How can an antibody grip a surface of acidic side chains, small hydroxyls and exposed backbone, with few hydrophobic groups to bury? Such a site, on the strands and loops of a BON domain-containing protein from Pseudomonadota, is already well satisfied by water.

Target: MIKPFQDDESATSIGDLSVENSTSAVVISGSLEVTRDKAGLKRARALKQFADAVVEQLEADGDLPDKVATAKAPVEEVDNPFR

Starting antibody Fv: VH: QVHLQQSGAELLRPGTSVKMSCKASGYTFTEYLIGWTKQRPGHGLEWIGDINPEDGDTNYNEKFKGKATLTADKSSSTAYMQFSSLTSEDSAIYYCARAKKLPGGYTPFRYWGQGTSVTVSS VL: DIILTQDELSNPVTSGESVSISCRSSKSLYLEFVATRLNWFLQRPGQSPQLLIYLVYLRRSGVSDRFSGSGSGTDFTLEISRVKAEDVGVYYCQQILYLPLTFGGGTKLEIK

All structures and binding effects here are computed, not measured. Numbering is sequential along each chain, rather than by an antibody scheme. Each mutant is compared with the parent, the best design so far.

Heavy-chain K100 hydrogen-bonds to the backbone of target A11, while light-chain L58 grazes target S22, V27 and their neighbours. What does heavy-chain K100R + light-chain L58T do?

Prediction: The modelled interaction gets much weaker, and no reliable pose emerges. Arginine may fit the lysine's position poorly, but either replacement could be responsible.

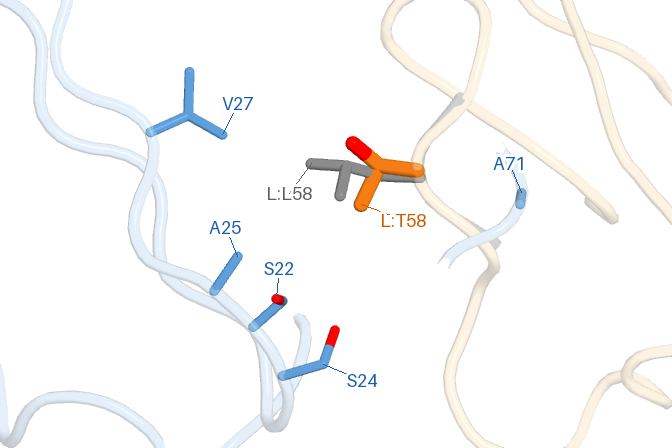
Light-chain L58T, old side chain gray and new orange, with target S22, S24, A25, V27 and A71 in blue. The close-ups each come from a single predicted structure, whose polar contacts are dashed; the text counts only contacts that most of the models share.

Light-chain V34 just reaches target S29. What follows from adding a carbon with V34I?

Prediction: Modelled strength hardly changes, and the parent stays. Isoleucine only brushes target S29 and G30, probably burying too little to matter.

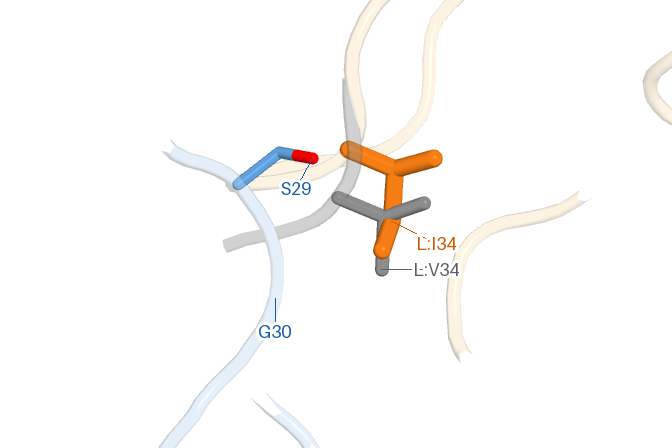
Light-chain V34I with target S29 and G30.

The backbone of heavy-chain G104, in CDR-H3, hydrogen-bonds to target S18. How does G104K fare?

Prediction: The modelled interaction is about as strong, and glycine stays. That bond disappears and lysine finds no lasting partner, suggesting that the bond is dispensable.

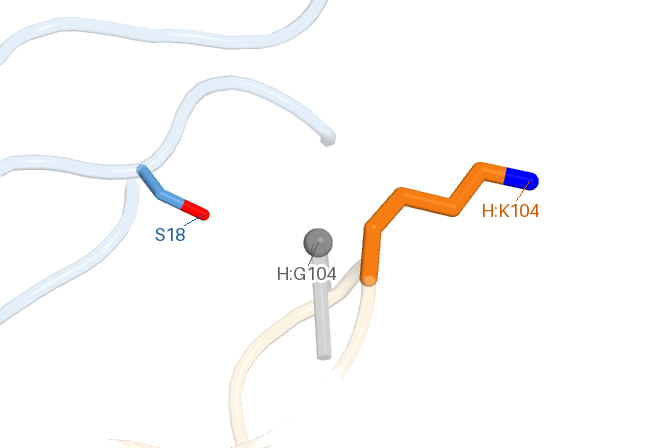
Heavy-chain G104K with target S18.

Heavy-chain R110 hydrogen-bonds to the target's D8 backbone and lies against E9; light-chain L55 rests on target V27. What about heavy-chain R110L + light-chain L55V?

Prediction: Together they weaken the modelled interaction. The new leucine still meets target E9 but cannot donate the hydrogen bond, and the shorter valine loses target V27. Either loss could contribute, as could removing a positive charge beside two acids.

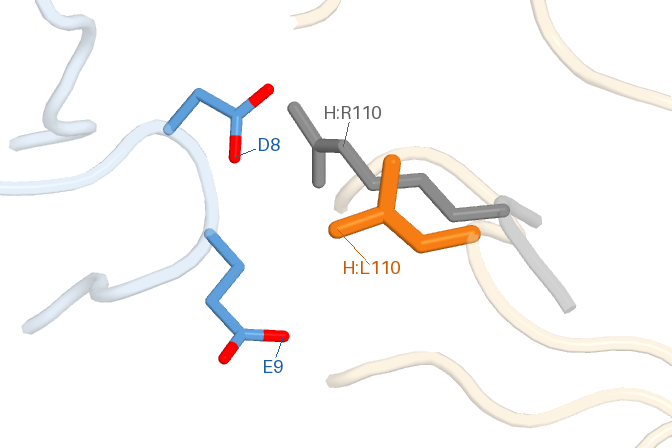
Heavy-chain R110L with target D8 and E9.

Heavy-chain P103 sits against target S13 and D16, and light-chain R59 against target A71. What happens with heavy-chain P103L + light-chain R59M?

Prediction: The modelled interaction gets weaker. Proline's ring may help shape CDR-H3, but the pose is too uncertain to read, and neither replacement is tested alone.

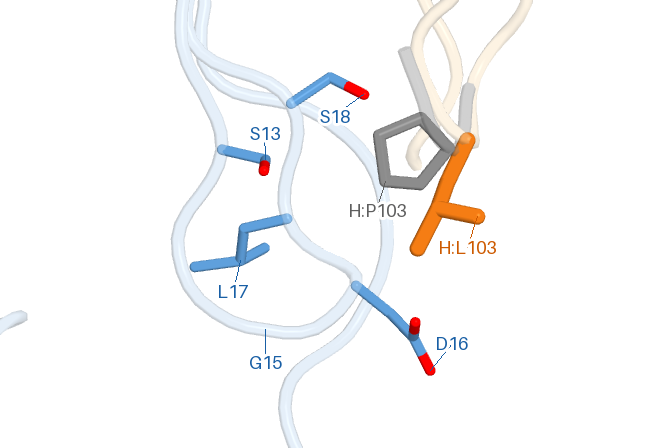
Heavy-chain P103L, overlaid on the parent's pose, with target S13 and G15 through S18.

Light-chain R37 forms a salt bridge with target E20, and heavy-chain G104 has its backbone bond to target S18. Where does heavy-chain G104Y + light-chain R37N lead?

Prediction: Modelled strength is roughly level, so neither is kept. The bridge goes and the pose shifts: tyrosine meets target G30, while light-chain V34 and A35 engage target S29. These gains may offset the losses.

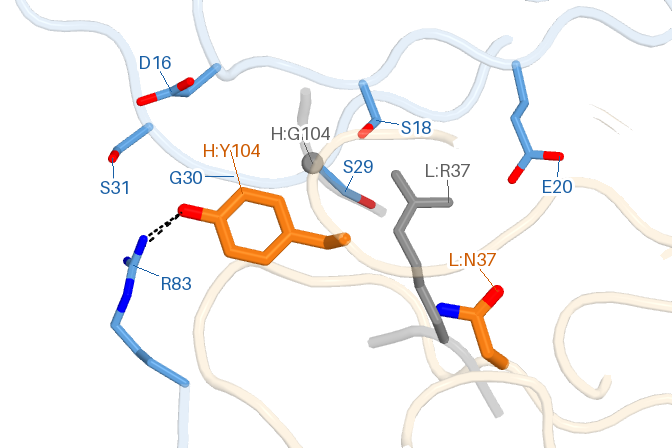
Heavy-chain G104Y + light-chain R37N with target residues including S18, E20, S29 and G30.

Light-chain L58 lightly touches target S22, S24, A25, V27 and A71. Does moving its branch point with L58I matter?

Prediction: Little changes in the modelled interaction, and leucine stays. Isoleucine skims target S22, S24 and V27, so this loose contact apparently accepts either shape.

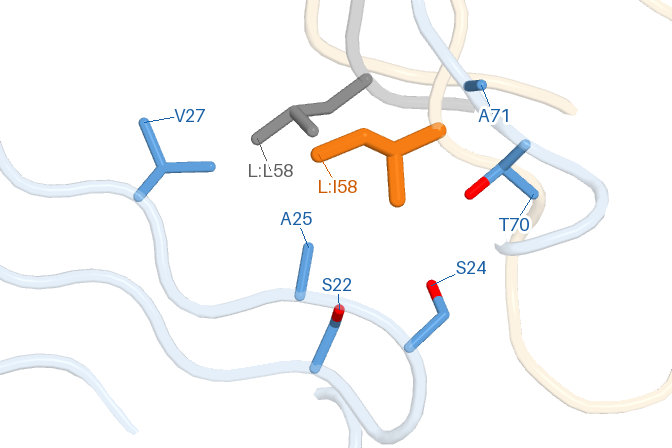
Light-chain L58I with target residues including S22, S24 and V27.

Light-chain S61 hydrogen-bonds to target D8 through both backbone and side chain. What is the effect of S61D?

Prediction: The modelled interaction holds about steady, leaving the parent in place. In a shifted pose, aspartate keeps the backbone bond and lies against target D8 despite their like charges. The serine hydroxyl seems unnecessary.

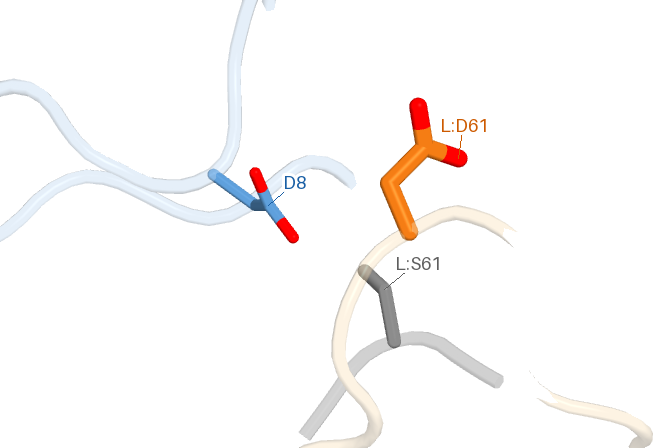
Light-chain S61D with target D8.

Heavy-chain L102 covers target A11, T12, S18 and E20, while heavy-chain T107 grazes target A11 and E20. How does L102V + T107D compare?

Prediction: A far weaker modelled interaction results, without a trustworthy pose. Valine may be too short, or aspartate may repel target E20; this mutant cannot separate the two.

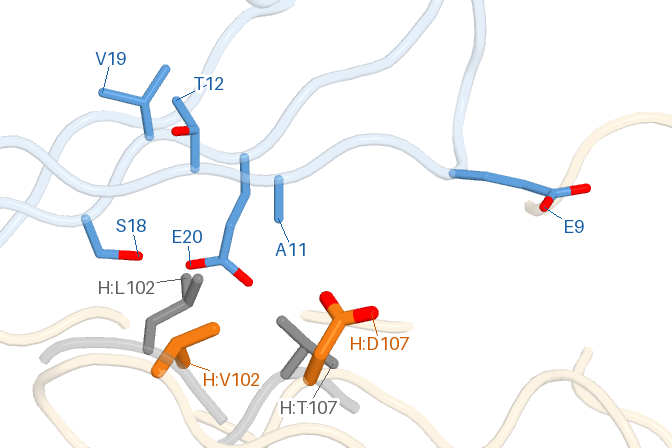
Heavy-chain L102V + T107D with target E9, A11, T12, S18, V19 and E20.

Neither heavy-chain G105 nor light-chain L31 consistently touches the target. What comes of heavy-chain G105V + light-chain L31K?

Prediction: The modelled interaction gets stronger, and this mutant becomes the parent. Valine only brushes target S18 and S29, and lysine has no stable contact. However, heavy-chain P103 takes over the backbone bond to target S18, heavy-chain T107 succeeds L102 against target E20, and light-chain R37 hydrogen-bonds to target S29. The pair plausibly acts by resettling the loops.

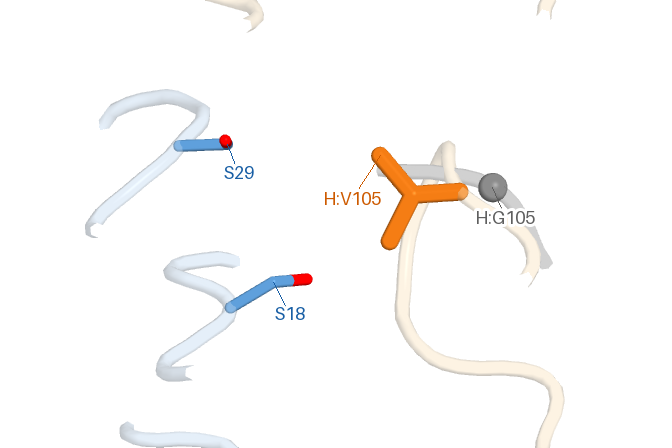
Heavy-chain G105V with target S18 and S29.

Heavy-chain L102 now rests on target T12 and S18, and light-chain Y57 on target T70. What does heavy-chain L102W + light-chain Y57H do?

Prediction: The modelled interaction weakens sharply, and the antibody cannot be placed with confidence. Tryptophan may be too bulky here, though histidine could also contribute.

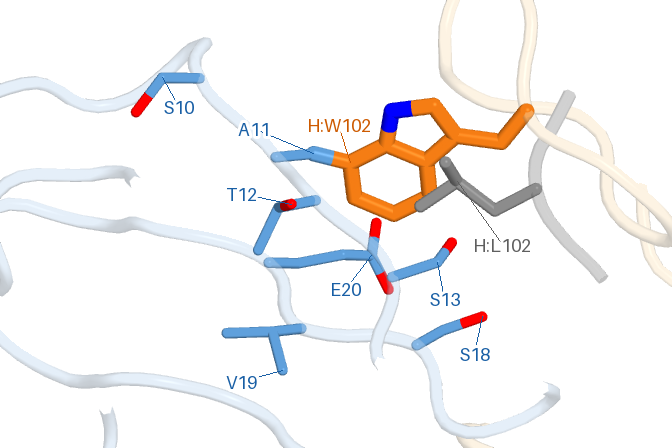
Heavy-chain L102W with target S10 through S13 and S18 through E20.

Light-chain V56 has no lasting target contact, and light-chain R59 now only skims target D8, A69 and T70. How does V56S + R59Y fare?

Prediction: The modelled interaction comes out weaker. Tyrosine settles against target T70 and A71, but heavy-chain R98 loses its salt bridge to target E9, and heavy-chain K100 its bond to target A11. The added packing apparently fails to repay these polar losses.

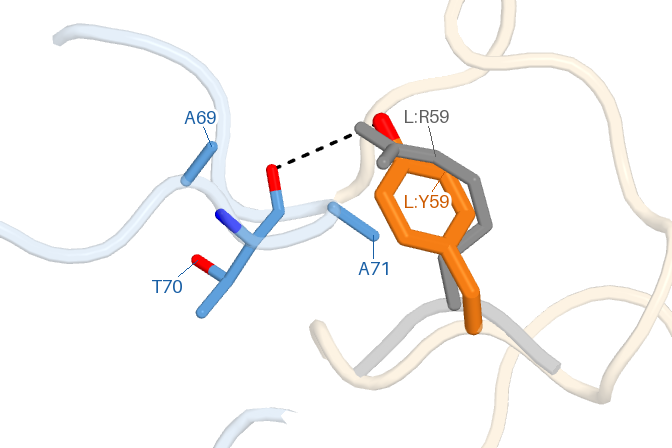
Light-chain R59Y with target A69, T70 and A71.

Light-chain Y54, a framework residue, makes glancing contact with target D8, N21 and S22. What follows from Y54W?

Prediction: This replacement strengthens the modelled interaction and joins the parent. Tryptophan presses against target E20 and S22, probably because its broader ring spans a gap that tyrosine leaves.

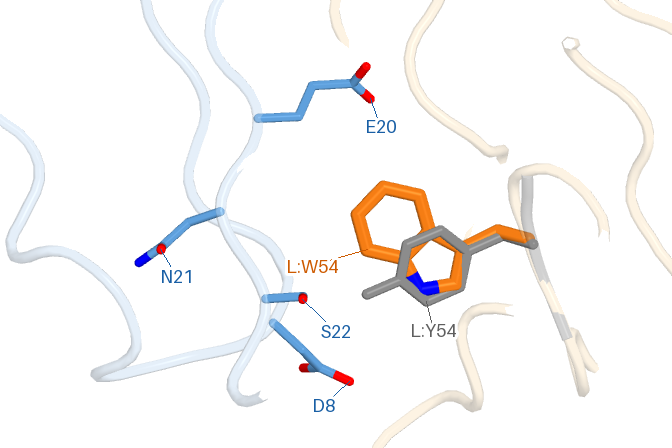
Light-chain Y54W with target D8, E20, N21 and S22.

Heavy-chain Y111 lies against target E9 and hydrogen-bonds to it, while heavy-chain L102 meets target T12 and S18. What about L102T + Y111P?

Prediction: The modelled interaction becomes much weaker. Threonine hydrogen-bonds to target S18 but loses target T12, and proline gives up target E9. Those losses, or backbone strain from proline, may outweigh even a new salt bridge between heavy-chain R110 and target D8.

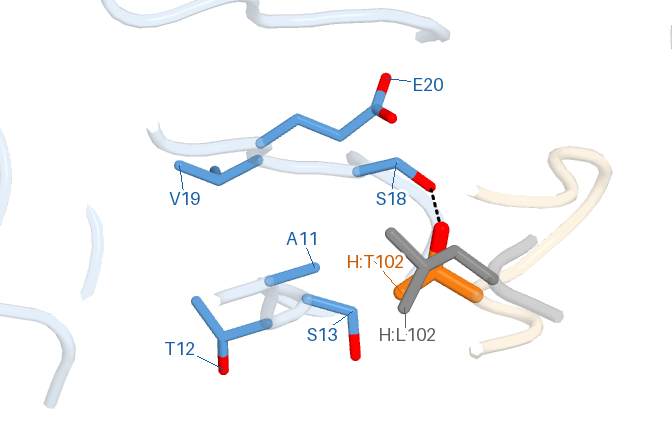
Heavy-chain L102T with target A11 through S13 and S18 through E20.

Heavy-chain Y106 has no regular target partner, and light-chain S61 still hydrogen-bonds to target D8. What happens with heavy-chain Y106L + light-chain S61I?

Prediction: A stronger modelled interaction carries both replacements forward. Isoleucine keeps the backbone bond and nestles against target D7, D8 and T23, while leucine has no steady contact. Light-chain W54 also gains target D8, and heavy-chain L102 regains target A11. Extra packing is a likely cause, though neither replacement can be credited alone.

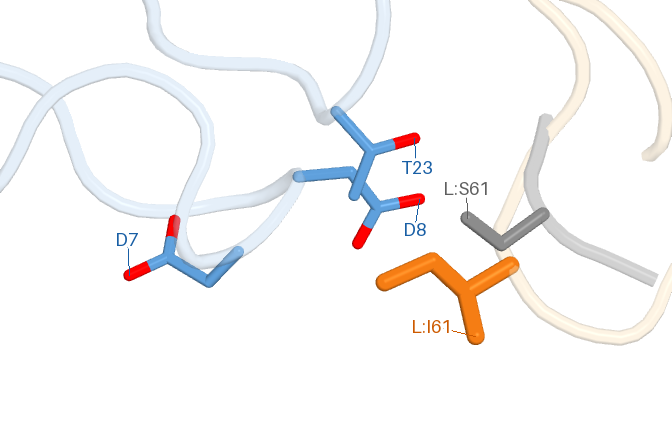
Light-chain S61I with target D7, D8 and T23.

The best design combines heavy-chain G105V + Y106L with light-chain L31K + Y54W + S61I. Its interface is confidently predicted, and its modelled interaction is far stronger than the starting design's.

Final design: VH: QVHLQQSGAELLRPGTSVKMSCKASGYTFTEYLIGWTKQRPGHGLEWIGDINPEDGDTNYNEKFKGKATLTADKSSSTAYMQFSSLTSEDSAIYYCARAKKLPGVLTPFRYWGQGTSVTVSS VL: DIILTQDELSNPVTSGESVSISCRSSKSLYKEFVATRLNWFLQRPGQSPQLLIWLVYLRRIGVSDRFSGSGSGTDFTLEISRVKAEDVGVYYCQQILYLPLTFGGGTKLEIK

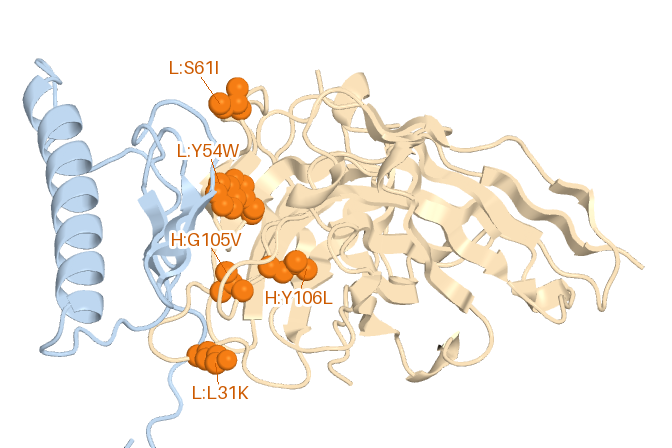
The final complex, with the target pale blue, the binder pale orange and side chains that differ from the start as orange spheres.

The predictions favor polar anchors with close packing around them. On the heavy chain, that means basic R98 and hydrogen-bonding Y111 at target E9, donors K100 and R110 at the target backbone, and nonpolar L102 and P103 beside target S18. On the light chain, they favor a broad aromatic ring at 54 and retain leucine at 55 against target V27. Light-chain position 61 bonds to target D8 through its backbone with every side chain tried; isoleucine there is favored together with heavy-chain L106, as is heavy-chain V105 together with light-chain K31. The salt bridge from light-chain R37 to target E20 remains but appears replaceable.

The predictions argue against trading away the heavy-chain anchors, resizing heavy-chain L102, replacing heavy-chain P103 or putting an acid beside target E20, although each of these cautions rests on paired replacements.